The surface that this nanobody covers is made of helices, neighbouring strands and a few loop residues. It belongs to a DUF4864 domain-containing protein from Rhodospirillales.

Target sequence: MVGVIQKQLDAFQGDRAAEAFGYASPGIQQMFGTPDNFLAMVRQGYAPVYRPRSVDFRELVTREGRIVQKVLFVGPDGVPVIAEYFMQRQPDGSWRIDGCRLDRSGDESA

Starting nanobody: QVQLQESGGGLVQAGGSLRLSCAASGSKYEGYSMGWYRQAPGKQREFVAISPHRPVFAAGSVKGRFTISRDNAKNTVYLQMNSLEPEDTAVYYCNVYEYSVLYWGQGTQVTVSA

The predicted pose of the binder on its target:
Amino acid sequence: MVGVIQKQLDAFQGDRAAEAFGYASPGIQQMFGTPDNFLAMVRQGYAPVYRPRSVDFRELVTREGRIVQKVLFVGPDGVPVIAEYFMQRQPDGSWRIDGCRLDRSGDESA
Amino acid sequence: QVQLQESGGGLVQAGGSLRLSCAASGSKYEGYSMGWYRQAPGKQREFVAISPHRPVFAAGSVKGRFTISRDNAKNTVYLQMNSLEPEDTAVYYCNVYEYSVLYWGQGTQVTVSA
């Protein structure tokens, strides 16, 4: 699971939209439609994920029967944020990212 | 089961504005994507806008004219449509992605007259 997230983060570093999109679950892919839409949204709304200054993989938890990988990001503004990666196991045993919610202190989740 | 109810469609003159609403019920709404698609007669359904929870993003073809927003306390997503053109005429569908399931509303008709 960490490996899938790390590979997507690496793809963002190189602006490799199709590669980054490929780590998303089929449902997320359907919601965004195209890799370019997906990357544009990440650039616009997920700056700590798009260009992190640091990445610290935290606990793996179960929430409502879903596997959630928590990751501590420090983004370009230097503000720490916890991301919650909702992970989906595929029929072939591989993992994909079925959502990512940013939990900024006191105010938001994504 | 999530149920989606769109509202706010109708007939408007070119250059006018409409605000669409989509209320979701039957969900606990625990960090899910909500979005808007549209389908004109004889065309494929096309992406309009999405909000994964708090971020917002709109397709380039409507960027600057359409704005998506959401009120998580009311489980409602909105689409503010400004500077409407006849080419915007379509059935507008909201959707929600929750627990690996994609839900669609019934759609609301938007008609933009010249």

None of these binders has been made or assayed, so all structures and effects on binding are predictions. Numbering runs sequentially along each chain, not by an antibody scheme, and residues belong to the binder unless they are called the target's.

The first variant changes Ser33 to Tyr in CDR1, and predicted binding is stronger. The serine reaches only target Met31, whereas the tyrosine also lies against target Ile28, Phe32 and Gly99 and hydrogen-bonds to the backbone of target Cys100. The ring probably fills hydrophobic space that serine leaves empty. This becomes the current lead.

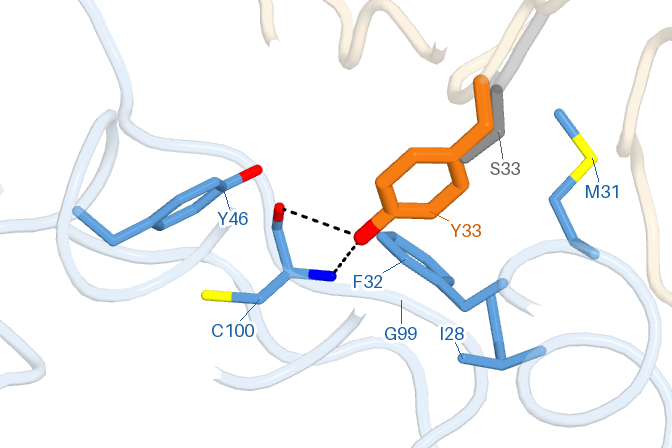
Ser33 to Tyr, with the old side chain in gray, the new one in orange, and target Ile28, Met31, Phe32 and Cys100 in blue. Throughout, dashed lines are the polar contacts of just the one model drawn; some don't hold up in repeat predictions, and the text doesn't count them.

Val56 to Tyr, in CDR2, leaves predicted binding about the same. The valine has no lasting partner, while the tyrosine meets target Pro48, Val81 and Leu102 and hydrogen-bonds to target Asp77 and Gly45. Contacts lost elsewhere, at target Gln30 and Met31, may cancel the gain. Valine stays.

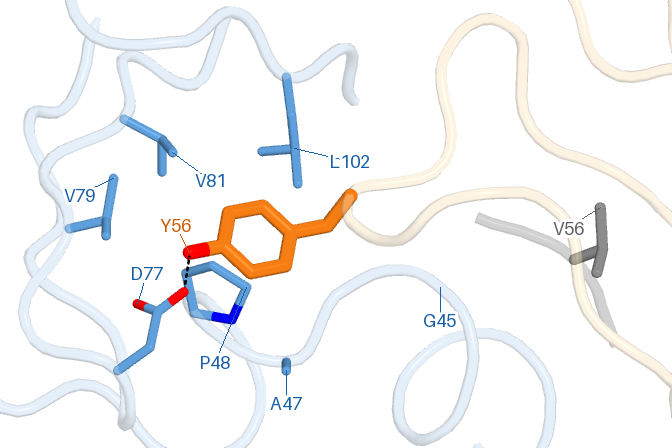
Val56 to Tyr near target Gly45, Pro48 and Asp77, with the old binder laid onto the new pose.

Combining Tyr33 to Ile with Ile50 to Thr and Pro52 to Tyr in CDR2 weakens predicted binding. Ile33 keeps only target Met31 and Phe32, and Tyr52 takes over the backbone hydrogen bond to target Cys100. Thr50 bonds to the backbone of target Met31 but brings a polar group to a greasy patch. Any of these could be costly, and none is kept.

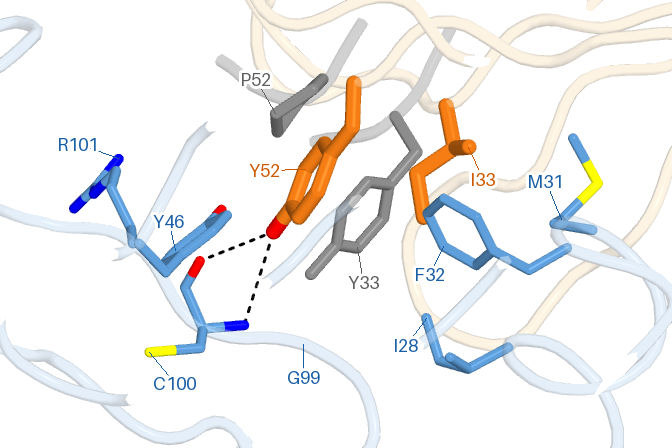
Tyr33 to Ile and Pro52 to Tyr, with target Met31, Phe32, Tyr46 and Cys100.

With Tyr29 to Gln and Tyr32 to Val in CDR1, plus Ser100 to Leu in CDR3, predicted binding is weaker. Gln29 finds no stable partner, and Val32 no longer reaches target Arg101. Leu100 rests against target Gln88 but lacks the hydroxyl with which serine can bond to target Gln88 and Asp98. That loss is a plausible cause, though it is not isolated.

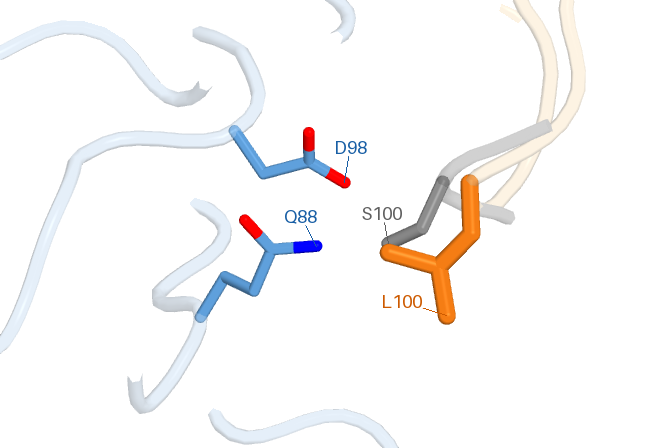
Ser100 to Leu beside target Gln88 and Asp98.

Ala58 to Tyr, in CDR2, makes predicted binding far weaker. The alanine has no regular contact, and the tyrosine only grazes target Gln44. Yet Tyr37, Phe47 and Asn95 lose contacts with target Gln30, Asn37 and Met31, respectively, which suggests that the added bulk disturbs how the binder sits.

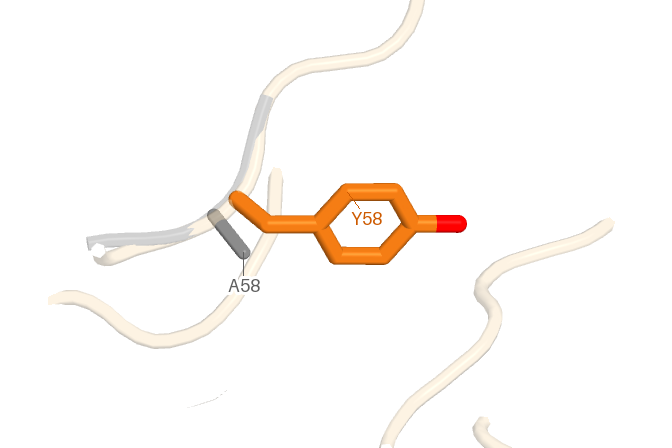
Ala58 to Tyr, with no target residue near enough to draw.

The next variant carries Gly35 to Asn, Arg54 to Lys and Ser100 to Ile, one in each CDR, and its predicted binding is much weaker. In the current lead, Gly35 and Arg54 only brush target Met31 and Tyr46, while Ser100 bonds to target Gln88 and Asp98. The variant cannot be placed reliably on the target, so there are no new contacts to explain the drop.

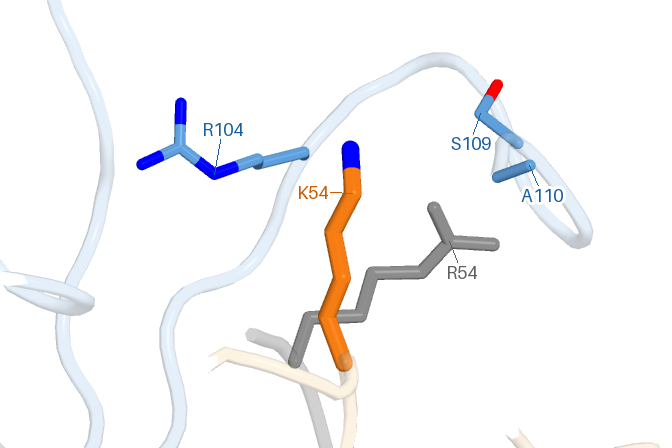
Arg54 to Lys, with target Arg104, Ser109 and Ala110.

Changing Leu102 to Tyr in CDR3 gives weaker predicted binding. The leucine leans on target Gln30. The tyrosine keeps that contact and adds packing and backbone hydrogen bonds at target Gly27 and Met31, while Tyr32 loses target Phe86. The local gains do not explain the result, a reminder that more contacts need not mean a better design.

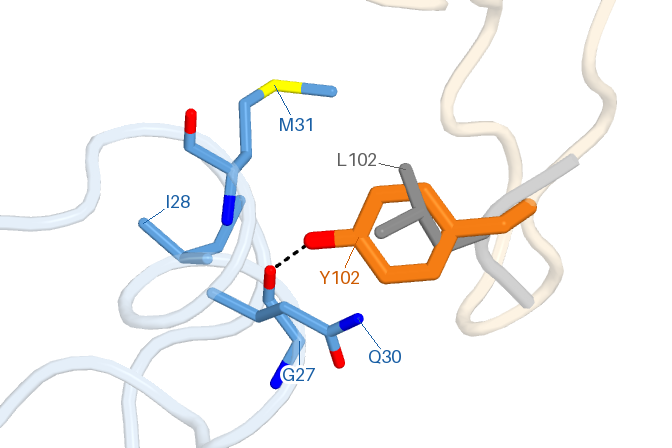
Binder Leu102 to Tyr beside target Gly27, Gln30 and Met31.

Tyr32 to Thr, Met34 to Val and Gly35 to Leu, all in CDR1, together leave predicted binding far weaker. Beforehand, Tyr32 lies against target Phe86 and Arg101, and the other two skim target Met31. Afterwards, no dependable binding arrangement emerges. Positions 34 and 35 lie close to the nanobody's core, so disturbed internal packing is one possibility.

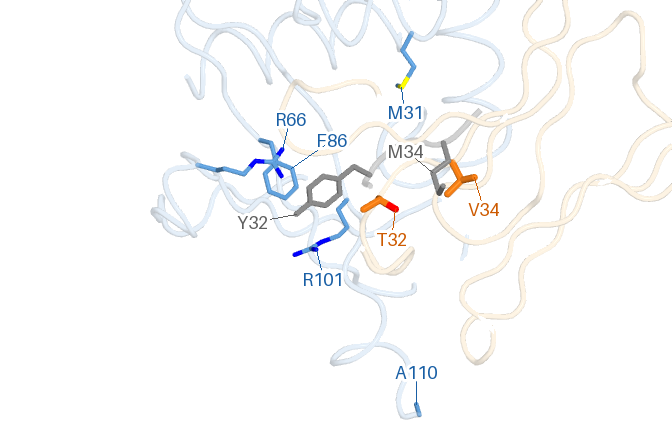
Tyr32 to Thr and Met34 to Val, with target Met31, Phe86 and Arg101.

Phe57 to Ala, in CDR2, strengthens predicted binding. The phenylalanine sits against target Met41 and Gln44, whereas the alanine makes no consistent contact, and Tyr33 now reaches target Met41. Removing the ring may let the binder settle better against this helix. The variant, carrying Tyr33 and Ala57, becomes the current lead.

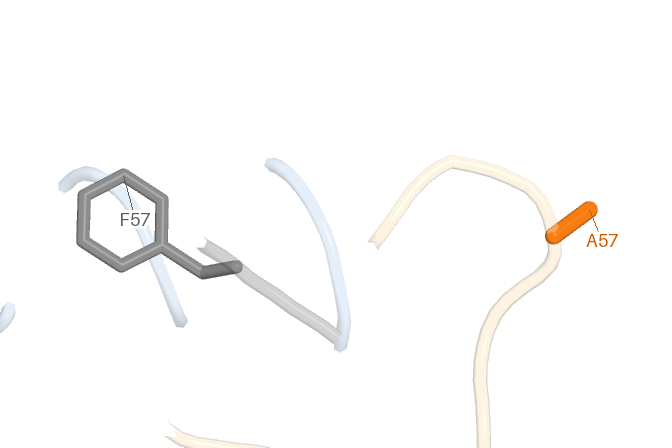
Phe57 to Ala, with the old binder laid onto the new pose and no target residue near enough to draw.

Predicted binding for Pro55 to Ala, also in CDR2, is weaker. The proline has no settled contact, and the alanine only just reaches target Asp107. Elsewhere, Tyr33 loses target Met41, and Ser100 loses a hydrogen bond to target Arg66. The effect may be indirect, through the shape of the loop.

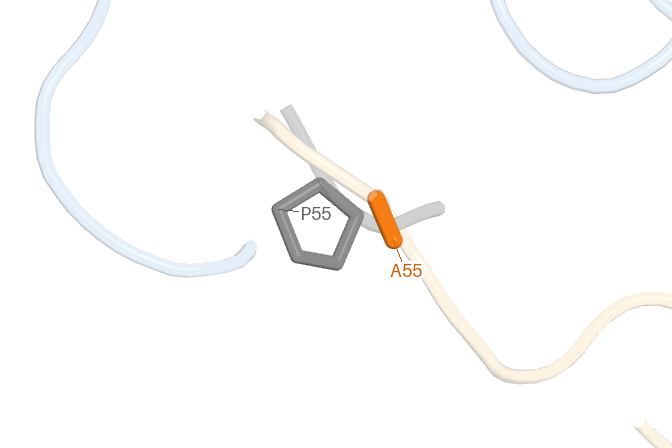
Pro55 to Ala, with no target residue within drawing range.

Tyr33 to Leu on its own weakens predicted binding. Leucine holds on to target Met31 and Phe32 but gives up target Ile28, Met41, Tyr46 and Gly99, along with the backbone hydrogen bond to target Cys100. In this setting, the smaller side chain seems to leave part of the site unfilled.

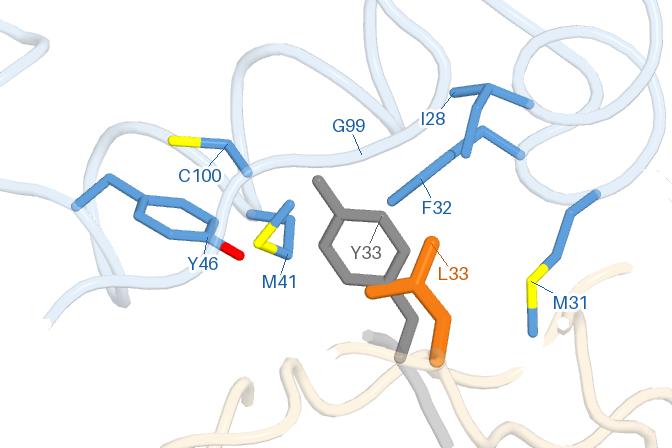
Tyr33 to Leu among target Ile28, Met31, Phe32, Met41, Tyr46 and Cys100.

When Lys28 to Arg in CDR1 joins Ile50 to Tyr and Leu102 to Phe, predicted binding is far weaker. Position 28 loses a marginal contact with target Glu64. Tyr50 meets target Met31 and Phe32 just as isoleucine does, and Phe102 adds target Gly27. The contacts offer no clear explanation, though two new rings around target Met31 could crowd it.

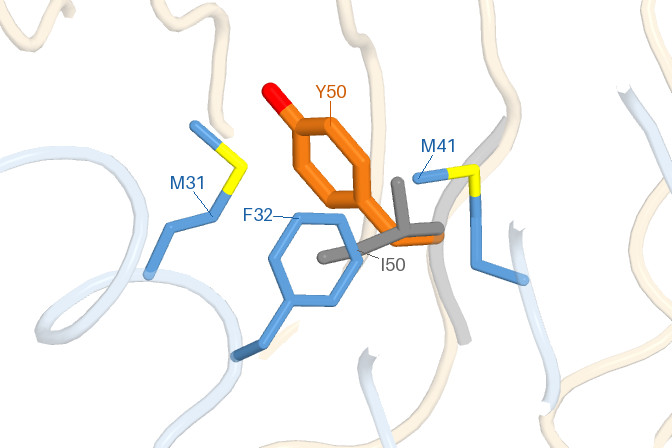
Ile50 to Tyr beside target Met31, Phe32 and Met41.

Tyr33 to Leu, Pro52 to Asp and Pro55 to Ala together make predicted binding stronger. Leu33 again covers target Met31 and Phe32. Asp52 keeps the proline's contacts with target Met41 and Tyr46 and adds a hydrogen bond to that tyrosine, whose hydroxyl suits a carboxylate. Ala55 now rests on target Met41 and Gln44, while Phe47 gains target Phe32 and Ile50 gains target Met41.

Leu33 and Ala55 are each unfavorable alone in the same background, so their effects depend on context. Replacing both prolines may let CDR2 fit the helix differently, but no variant isolates Asp52. All three substitutions pass into the current lead.

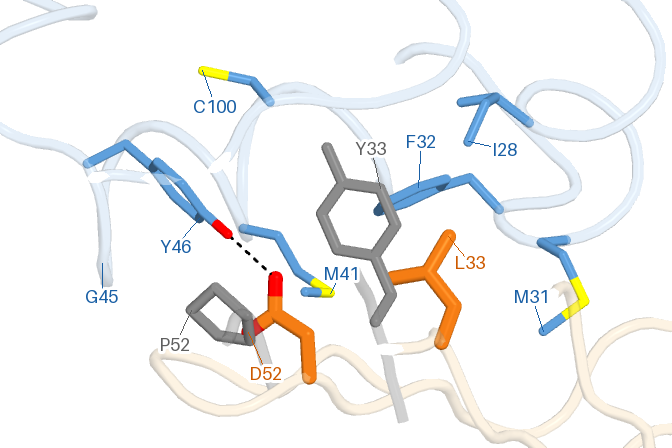
Tyr33 to Leu and Pro52 to Asp, with target Met31, Phe32, Met41 and Tyr46.

A variant with Ser51 to Leu in CDR2, and Tyr99 to Arg and Leu102 to Ile in CDR3, has stronger predicted binding. Position 51 still only grazes target Met41, and Ile102 retains target Gln30 and Met31. Arg99 replaces a hydrogen bond to target Glu64 with a salt bridge, although it also approaches the like charge of target Arg66. Tyr32 gains a bond to the backbone of target Cys100. The salt bridge may contribute, but the credit belongs to the set, which joins the current lead.

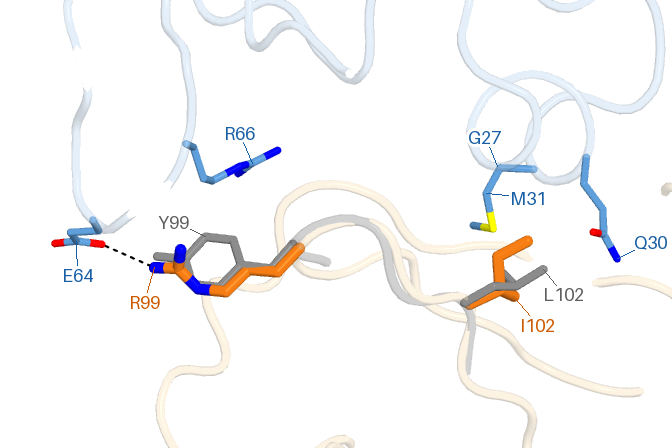
Leu102 to Ile and Tyr99 to Arg, with target Gln30, Met31, Glu64 and Arg66.

In this background, Val56 to Tyr makes no appreciable difference to predicted binding. Either residue forms a backbone hydrogen bond with target Gln44, and the ring merely adds packing there. The side chain appears to matter little, and valine remains.

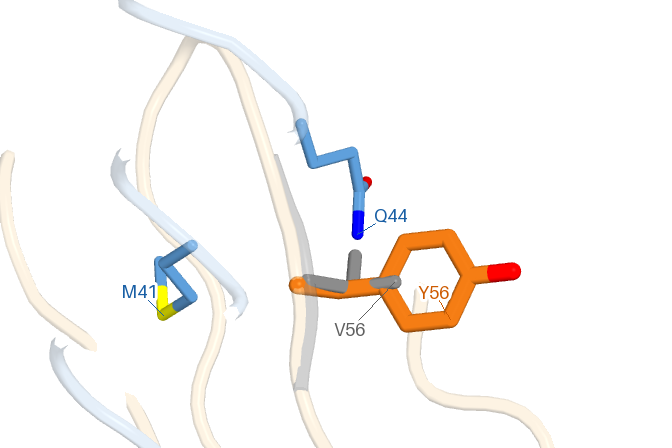
Val56 to Tyr beside target Met41 and Gln44.

Tyr29 to Phe, Arg54 to Gly and Val56 to Tyr leave predicted binding essentially level. Position 29 stays disengaged, and Tyr56 again lies against target Gln44. Gly54 gives up the arginine's packing on target Gly45, Tyr46 and Leu102 and its bond to the backbone of that glycine. Those contacts may be dispensable, or offset by new ones such as His53 against target Arg101. The current lead is unchanged.

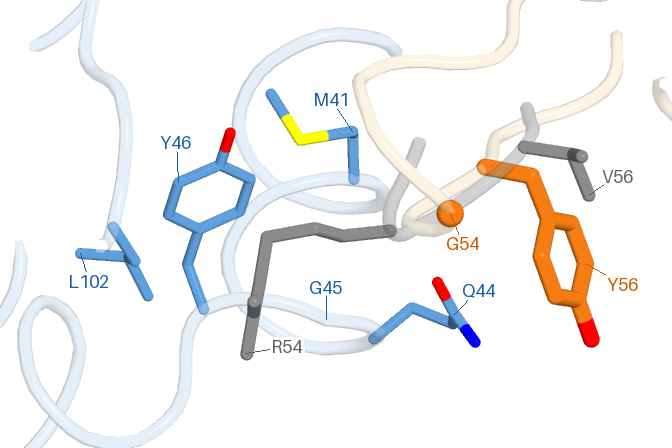
Arg54 to Gly and Val56 to Tyr, with target Gln44, Gly45, Tyr46 and Leu102.

With Ala55 to Leu, Ala57 to Phe and, in CDR3, Tyr97 to Trp, predicted binding is much weaker. Trp97 covers the same target residues as tyrosine (Gly27, Ile28, Met31 and Asp98) but loses the hydrogen bond to that aspartate. Leu55 and Phe57 put bulk against target Met41 where alanines sat, and Glu30 loses its salt bridge to target Arg101. Crowding and lost polar contacts may both contribute.

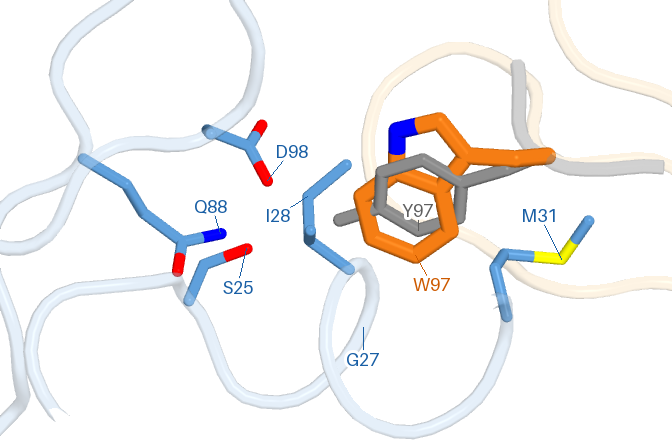
Tyr97 to Trp among target Gly27, Ile28, Met31 and Asp98.

After Tyr32 to Phe, predicted binding is about unchanged. The ring still lies against target Arg101, but the hydrogen bonds to target Tyr46 and the backbone of target Cys100 disappear. They seem to add little net benefit, perhaps because water can serve the same partners. Tyrosine is retained.

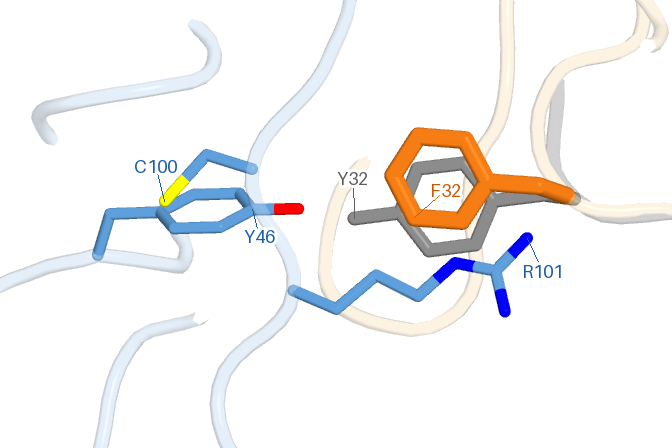
Tyr32 to Phe beside target Tyr46, Cys100 and Arg101.

The best design overall carries Ser33 to Leu, Ser51 to Leu, Pro52 to Asp, Pro55 to Ala, Phe57 to Ala, Tyr99 to Arg and Leu102 to Ile. Its predicted binding is far stronger than that of the starting nanobody, and its interface is modelled with confidence.

Final sequence: QVQLQESGGGLVQAGGSLRLSCAASGSKYEGYLMGWYRQAPGKQREFVAILDHRAVAAAGSVKGRFTISRDNAKNTVYLQMNSLEPEDTAVYYCNVYERSVIYWGQGTQVTVSA

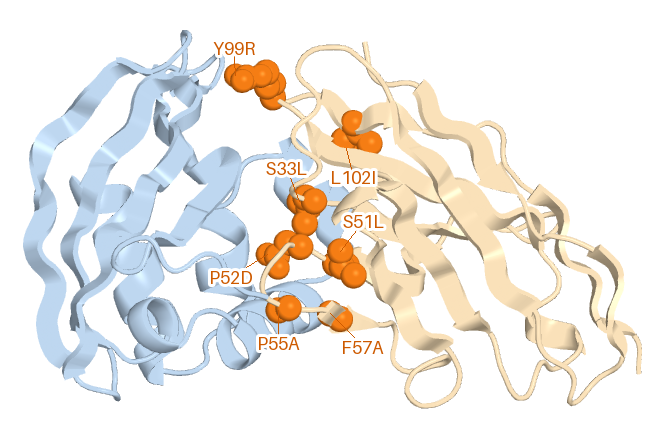
The whole final complex, with the target in pale blue, the binder in pale orange and the side chains that differ from the start as orange spheres.

The predictions favor a hydrophobic cover over target Met31 and Phe32, supplied by Leu33, Phe47, Ile50, Tyr97 and Ile102. At position 33, tyrosine beats both serine and leucine in direct comparisons, and leucine succeeds only in the company of Asp52 and Ala55. Along the helix bearing target Met41 and Gln44, the preferred arrangement has small side chains at 55 and 57, with Asp52 bonding to nearby target Tyr46.

Around that centre, the favored design matches the target's polar groups: hydroxyls at 97 and 100 for target Asp98, with Ser100 also serving target Gln88, a positive charge at 99 for target Glu64, and a negative one at 30 for target Arg101. None of these pairings is examined alone. By contrast, position 56 accepts valine or tyrosine, and position 32 can do without its hydroxyl.

The predictions argue against aromatic bulk at 57, 58 and 102. Less certainly, because the substitutions come in groups, they also disfavor replacing Gly35, Ile50, Tyr97 or Ser100. On this surface, side chains that fit together appear to matter more than extra contacts.